A phenylalanine on one helix of the target, a bacterial phosphoesterase, marked the site addressed by this nanobody (VHH). A glutamate and a glutamine shared that helix, and the neighbouring strands offered a largely hydrophobic surface. All structures and binding effects described here came from computational prediction, and none was measured in a laboratory.

Target sequence: MKAGILSDSHDNAAAVASALERFRAEGVGVILHLGDVCTPSVLAGYRETGIPFLAVFGNNDYDRGGLQEATGGAFRQGPRIEEVAGRKVLMAHTFEELQPELSGRGRFDLVLFGHTHRPLTMRVGKALVLNPGESCGFLRGKHTCAIVDLDTMEPRILELPVAEASPSPASARSPGDSRRM

Starting nanobody: QVQLVESGGGLVQAGDSLTLSCAASGRTSNTFAYGWFRQHPGKEREFVASIRIVDDSTYYADSVKGRFTISRDDVKNMVYLQMNSLKPEDTAVYYCAANDRLLSVSLAENYDYWGQGTQVTVSS

Folding the sequences together gives this model.
């Protein structure tokens, strides 16, 4: 089974749609969103994929009720522990939220966080530590997500093509807002 | 295997500043954190400062907060400890350490690789 992982979407619906299209094309069996969606309408296309969706809230996800309604209750406050295809997954929006679970007796195969907008893969002991980067593209100028093959634990950080509409004040980037996490 | 070599120790006066450096080499791609620890004569090593590589978060012992700053240069694989407003109680052997485990970054037992240590002596 492949996991499709994205984070820090910051209202960029075109970027989320691009990620969902890529996940469908790759045969992803679960989608994991690491927070900062922000507006629930950004997730509008996920149900049409038929792929199970699991998420954690980011610090900019103020409309928690709307996010739960849009996803049928798929969001939790991090840290979140899931077993997916026999792999133990720990996920939160910030790495700091993960630290209490990592200091305990828990042993994880996949450790996921966002917030920094920086894509990262690192093997620490048996664990794969991964940040998919930002899907929004607002801080680093690239739209990224990740796919992890849960059978092999091999990660891929993917750059997404995102078609931009004509510029408008509503679509203007806000490069500082994601850093205030 | 990670190898760590400290430098920059010496004898200074109270109130002075000193920068310690740690050169990391070998298989550094799996390093989760770097830390600075110190050992006073006849005591166990105590935590001074650490930096977590995945998000660059920094941690300090209460006794050094506001006076010491940990930083790194990932291109050069260097870790630094800037020590300001030094006191006689800062006199110790200072060790650079690295870990490759997802554990607390402020406990000496969670660090797998250690440098040789560098002496810092602060006279009053």
């Amino acid at each position: 089974m492949k996991a499709g992982i994205l984070s820090d979407s910051h209202d960029n619906a075109a970027a989320v749609a691009s990620a969902l299209e890529r996940f469908r094309a790759e045969g992803v069996g679960v989608i994991l969103h690491l927070g900062d969606v922000c507006t629930p309408s950004v997730l509008a296309g996920y149900r049409e994929t038929g792929i199970p969706f699991l998420a954690v809230f980011g610090n900019n996800d103020y409309d928690r009720g709307g996010l739960q309604e849009a996803t049928g209750g798929a969001f939790r406050q991090g840290p979140r522990i899931e077993e997916v295809a026999g792999r133990k997954v720990l996920m939160a929006h910030t790495f700091e939220e993960l630290q209490p679970e990592l200091s305990g007796r828990g042993r994880f195969d996949l450790v996921l966080f966002g917030h920094t907008h920086r894509p990262l893969t690192m093997r620490v002991g048996k664990a794969l530590v991964l940040n998919p980067g930002e899907s929004c593209g607002f801080l680093r100028g690239k739209h990224t997500c990740a796919i992890v093959d849960l059978d092999t634990m091999e990660p891929r950080i993917l750059e997404l093509p995102v078609a931009e509409a004509s510029p408008s004040p509503a679509s203007a980037r806000s490069p500082g807002d994601s850093r205030r996490m | 295997q990670v190898q760590l070599v400290e430098s920059g120790g010496g004898l200074v006066q109270a109130g002075d500043s000193l920068t310690l450096s740690c050169a990391a080499s070998g298989r550094t791609s799996n390093t989760f954190a770097y830390g600075w620890f110190r050992q006073h004569p006849g005591k166990e090593r105590e935590f001074v400062a650490s930096i977590r590589i995945v998000d660059d978060s920094t941690y300090y012992a209460d006794s050094v907060k506001g006076r010491f700053t940990i930083s790194r240069d990932d291109v050069k694989n260097m870790v630094y400890l800037q020590m300001n407003s030094l006191k006689p109680e800062d006199t110790a052997v200072y060790y650079c350490a690295a870990n490759d485990r997802l554990l607390s970054v402020s406990l000496a037992e969670n660090y797998d690789y250690w440098g040789q240590g560098t002496q810092v002596t602060v006279s009053s």

Numbering ran sequentially along each chain, without an antibody scheme. That phenylalanine was target Phe95, and at the start binder Phe32, Arg52 and Val54 lay against it. Each trial made substitutions in the parent, meaning the best design up to that point.

## Trial 1: positions 54 and 104

The predicted effect of valine 54 to phenylalanine with serine 104 to tyrosine was a large reduction in binding. Val54, in CDR2, had nestled against target Phe95, Phe113 and Met122, while Ser104, in CDR3, only grazed target Gln99 and Ser103. The variant could not be placed reliably on the target. Either aromatic ring may have been too bulky, and neither was kept.

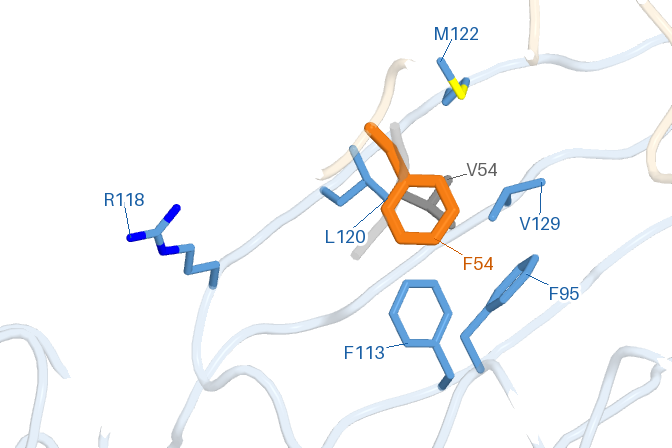
Valine 54 to phenylalanine near target Phe95, Phe113 and Met122, with the old side chain gray, the new one orange and target residues blue. The close-ups each come from a single predicted structure, whose polar contacts are dashed; the discussion ignores those that don't recur across predictions.

## Trial 2: positions 100 and 104

After aspartate 100 to tryptophan and serine 104 to threonine, predicted binding improved. Both sat in CDR3. Trp100 only brushed target Val124 and Gly125, as the aspartate had, but Thr104 formed a hydrogen bond to target Ser103. Binder Asn30 and Leu102 gained hydrogen bonds involving the backbone, to target Arg123 and Gln99 respectively, and binder Val54 reached target Leu120.

Threonine's extra methyl group may have oriented its hydroxyl, and losing a charge beside a hydrophobic residue may also have helped. The pair entered the parent together, so neither could be credited alone.

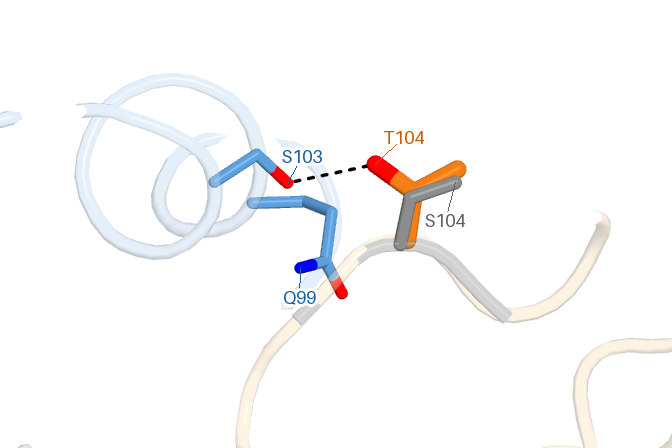
Serine 104 to threonine, shown with target Gln99 and Ser103.

## Trial 3: position 56

With aspartate 56 to asparagine, predicted binding held about steady. This CDR2 aspartate had formed a salt bridge with Arg118, in a target loop, whereas the neutral amide scarcely met it. The bridge therefore seemed to contribute little, as often happens when water competes for charged groups. The parent kept Asp56.

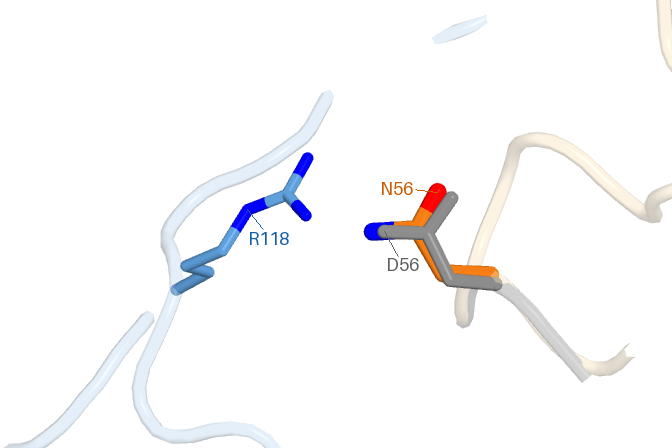
Aspartate 56 to asparagine, shown with target Arg118.

## Trial 4: position 52

Arginine 52 to leucine sharply weakened predicted binding. In CDR2, Arg52 had lain against target Phe95, formed a salt bridge with Glu96 and hydrogen bonded to Gln99. Leucine preserved only the Phe95 contact. Binder Tyr59 also lost its hydrogen bond to target Glu96, binder Asn30 its bond to target Arg123, and binder Val54 its contact with target Leu120.

This part of the helix apparently needed both the nonpolar stem and the charged tip of arginine, which stayed in the parent.

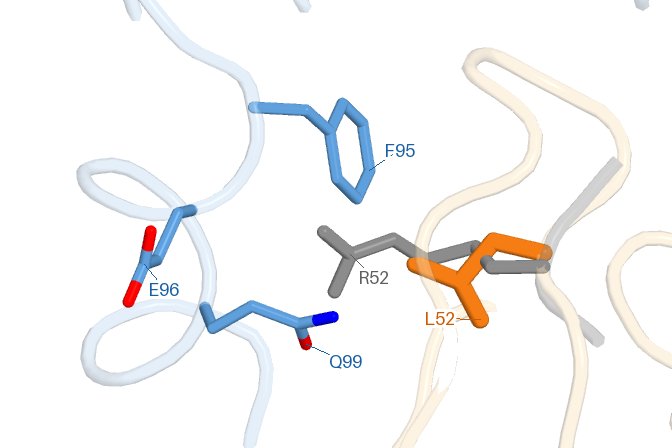
Arginine 52 to leucine, shown with target Phe95, Glu96 and Gln99.

## Trial 5: positions 29 and 55

Serine 29 to isoleucine with aspartate 55 to tryptophan gave a much worse predicted binder. Ser29, in CDR1, had only skimmed target Met122, while Asp55, in CDR2, rested against target Phe95. No dependable binding arrangement emerged. Tryptophan might have crowded Phe95, although the isoleucine could not be cleared of blame, and both were dropped.

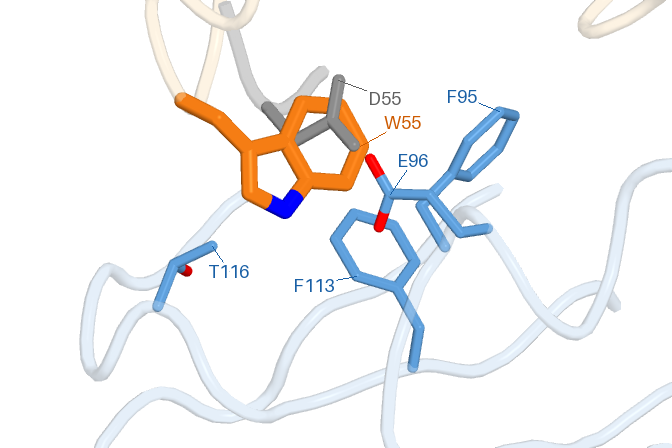
Aspartate 55 to tryptophan, shown with target Phe95, Glu96, Phe113 and Thr116.

## Trial 6: position 29

Serine 29 to aspartate, compared with the parent, produced roughly equivalent predicted binding. Both side chains made only a glancing contact with target Met122. The position seemed peripheral enough to accept a negative charge without benefiting from it, and the serine remained.

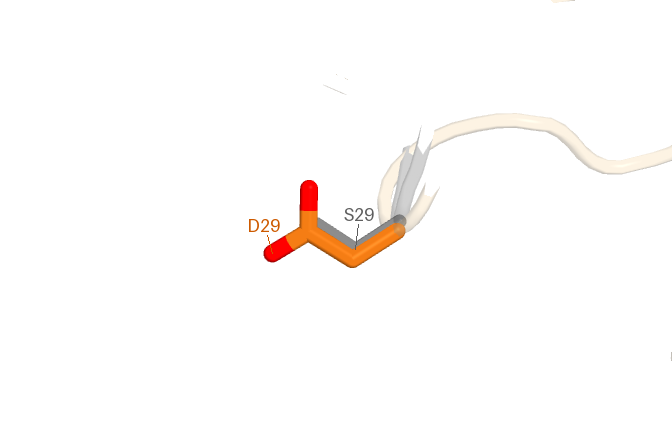
Serine 29 to aspartate, with no target residue close enough to be drawn.

## Trial 7: positions 54 and 102

The effect of valine 54 to alanine with leucine 102 to tyrosine was a steep fall in predicted binding. Val54 had contacted target Phe95, Phe113, Leu120 and Met122. Binder Leu102, in CDR3, had sat against the target's own Leu102, Val124 and Val129, with a backbone hydrogen bond to Gln99.

The variant's position on the target was uncertain. Alanine may have left a cavity, or tyrosine may have forced a polar ring into a hydrophobic patch. Neither was carried forward.

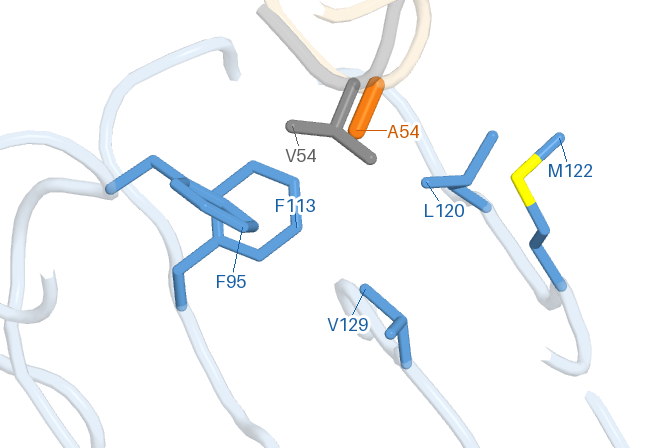
Valine 54 to alanine, shown with target Phe95, Phe113, Leu120, Met122 and Val129.

## Trial 8: positions 29 and 30

After serine 29 to asparagine and asparagine 30 to isoleucine, both in CDR1, predicted binding was greatly reduced. Ser29 had been marginal, but Asn30 had hydrogen bonded to the backbone of target Arg123, which an isoleucine side chain cannot do. No reliable complex was obtained. Since position 29 had tolerated aspartate, suspicion fell more on position 30, without proof. The parent was unchanged.

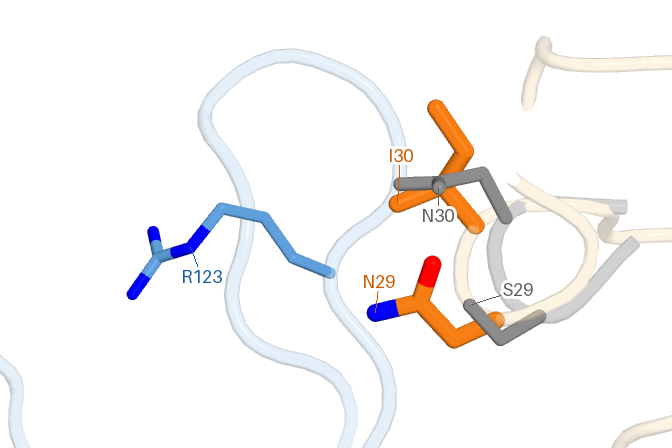
Serine 29 to asparagine and asparagine 30 to isoleucine, shown with target Arg123.

## Trial 9: positions 30 and 55

With asparagine 30 to valine and aspartate 55 to lysine, predicted binding weakened drastically. The variant had no well-defined placement. Valine removed the amide that had bonded to the backbone of target Arg123, and lysine reversed the charge beside target Phe95, not far from the positive Arg118. Either could have been responsible, and both were discarded.

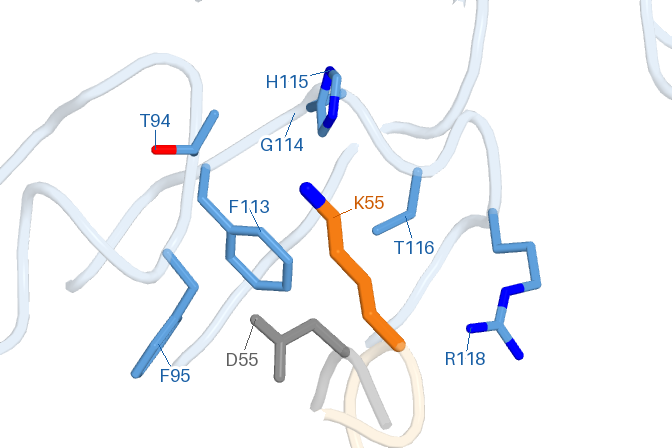
Aspartate 55 to lysine, with the variant laid onto the earlier design's pose, near target Phe95, Phe113, Thr116 and Arg118.

## Trial 10: positions 32 and 100

Phenylalanine 32 to proline with tryptophan 100 to valine strengthened predicted binding. In CDR1, Phe32 had leaned on target Phe95 and Val124, whereas Pro32 met Met122 and Val124. Val100 still only brushed target Val124, and binder Leu102 picked up a contact with target Phe95.

The gain came although binder Asn30 and Arg52 lost their hydrogen bonds to target Arg123 and Gln99, and binder Ile53 left target Met122. Those contacts were evidently dispensable in this setting. Smaller side chains may have let the loops settle better, or proline may have stiffened CDR1. Both substitutions joined the parent.

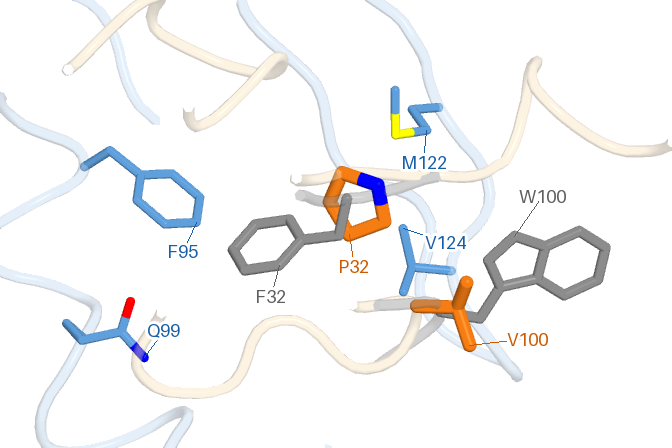
Phenylalanine 32 to proline and tryptophan 100 to valine, shown with target Phe95, Gln99, Met122 and Val124.

## Trial 11: position 31

Threonine 31 to glycine made a far poorer predicted binder. This CDR1 threonine had only grazed target Met122, and glycine made no lasting contact. Binder Pro32 also came away from target Met122, and binder Leu102 from target Val129. The size of the loss suggested that Thr31 supported the loop's shape, which a flexible glycine could loosen. The threonine was retained.

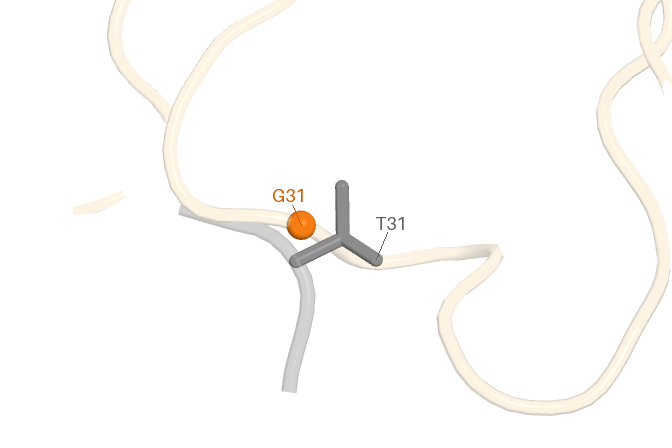
Threonine 31 to glycine, with no target residue close enough to be drawn.

## Trial 12: positions 32 and 55

Proline 32 to tyrosine with aspartate 55 to asparagine produced much looser predicted binding than the parent. Pro32 had covered target Met122 and Val124, and Asp55 had adjoined target Phe95, but the variant could not be positioned with confidence. Restoring bulk at position 32 or removing the charge at 55 might each have disturbed the fit. Neither was adopted.

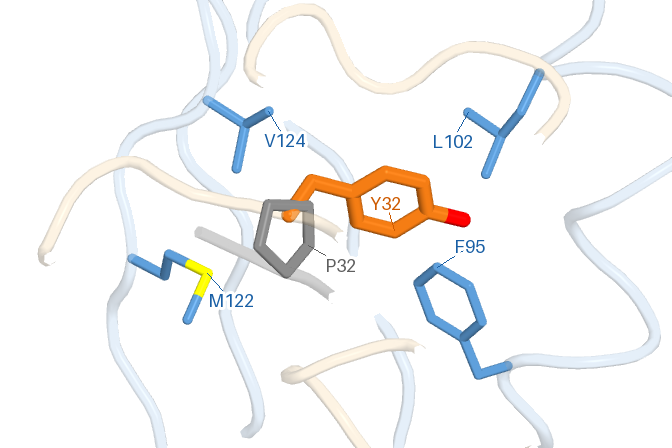
Proline 32 to tyrosine, shown with target Phe95, Leu102, Met122 and Val124.

## Trial 13: position 99

The predicted effect of asparagine 99 to leucine was an improvement in binding. Neither side chain at this CDR3 position touched the target consistently, and the only change in contacts was that binder Leu102 left target Phe95. The contacts did not explain the gain, though leucine may have supported the loop from within. Leu99 became part of the parent.

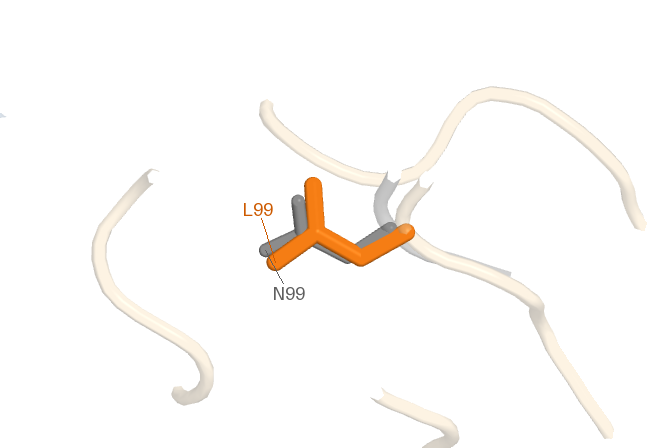
Asparagine 99 to leucine, with no target residue close enough to be drawn.

## Trial 14: positions 55 and 101

After aspartate 55 to lysine and arginine 101 to serine, predicted binding dropped sharply. Asp55 had sat against target Phe95, while Arg101, in CDR3, made only slight contact with target Val124. No trustworthy arrangement was found, and the parent stood. Every variant lacking Asp55 had fared this way, which suggested that the aspartate mattered, although each had carried a second substitution.

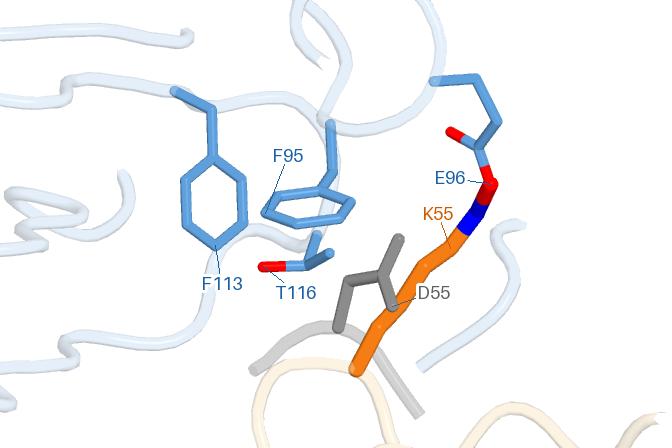
Aspartate 55 to lysine, shown with target Phe95, Glu96, Phe113 and Thr116.

## Trial 15: positions 32 and 102

With proline 32 to tyrosine and leucine 102 to phenylalanine, predicted binding weakened. Tyr32 gave up proline's contacts with target Met122 and Val124 for packing against Phe95 and a hydrogen bond to Gln99. Phe102 kept leucine's hydrophobic partners and added target Phe95 and Ala127, but lost the backbone hydrogen bond to Gln99. Binder Thr104 also lost its bond to target Ser103.

The larger rings may have won their contacts by displacing CDR3 from the helix. Neither was kept.

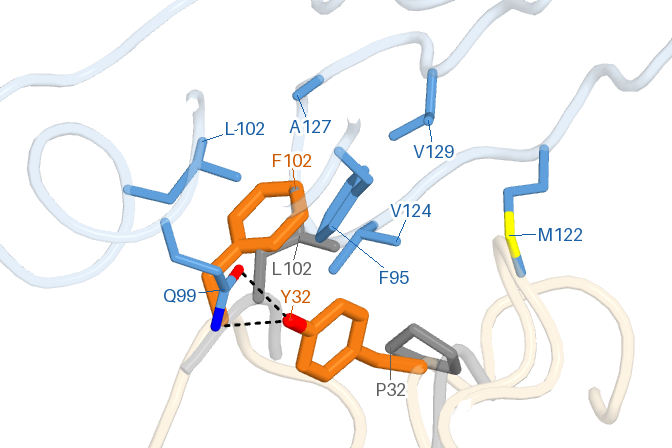
Proline 32 to tyrosine and leucine 102 to phenylalanine, shown with target Phe95, Gln99, Leu102, Met122, Val124, Ala127 and Val129.

## Trial 16: positions 57 and 106

Serine 57 to alanine with serine 106 to threonine strengthened predicted binding. Neither position, in CDR2 and CDR3 respectively, had a persistent target contact before or after. The contacts offered no explanation, and any effect on loop shape remained conjecture. Both substitutions were kept.

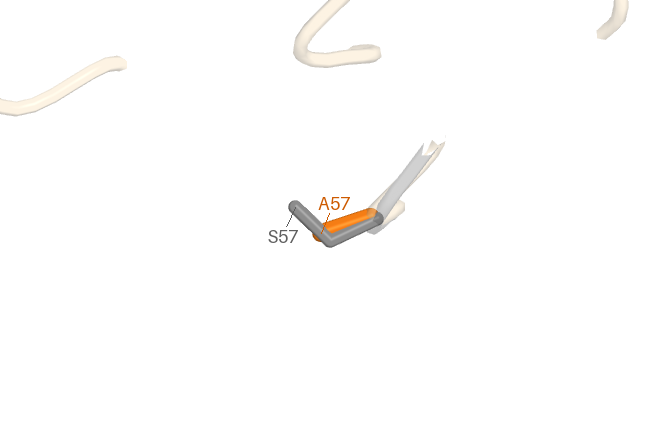
Serine 57 to alanine, with no target residue close enough to be drawn.

## The final design and the site's preferences

The design from trial 16 was the best overall, with a confidently modelled interface and far better predicted binding than the start. It differed from the starting nanobody at Pro32, Ala57, Leu99, Val100, Thr104 and Thr106.

Final nanobody: QVQLVESGGGLVQAGDSLTLSCAASGRTSNTPAYGWFRQHPGKEREFVASIRIVDDATYYADSVKGRFTISRDDVKNMVYLQMNSLKPEDTAVYYCAALVRLLTVTLAENYDYWGQGTQVTVSS

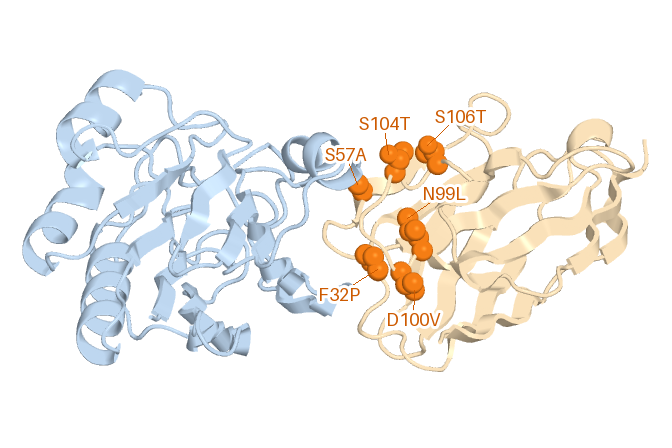
The whole final complex, with the target pale blue, the binder pale orange and side chains that differ from the start as orange spheres.

The predictions favored compact nonpolar side chains over the target's hydrophobic surface. Binder Pro32 covered target Met122 and Val124, binder Val54 met target Phe95, Leu120 and Met122, and binder Leu102 met target Leu102, Val124 and Val129.

Along the helix they favored polar partners. The clearest was a long, positive Arg52 spanning target Phe95 and Glu96, with binder Tyr59 also bonding to Glu96. The backbone of binder Leu102 bonded to target Gln99, and the small hydroxyl side chain of Thr104 to target Ser103. Binder Asp55 appeared worth keeping beside target Phe95. The salt bridge from binder Asp56 to target Arg118 seemed optional, and framework Arg72 left a like charge near that arginine, which no trial examined.

The predictions went against leucine at binder position 52 and glycine at 31. On the weaker evidence of paired substitutions, they also disfavored introducing aromatic rings at 32, 54, 102 or 104, shrinking Val54, placing branched hydrophobic residues at 30 and replacing Asp55. Overall, they favored a compact fit and attention to the loop residues behind the interface over simply adding contacts.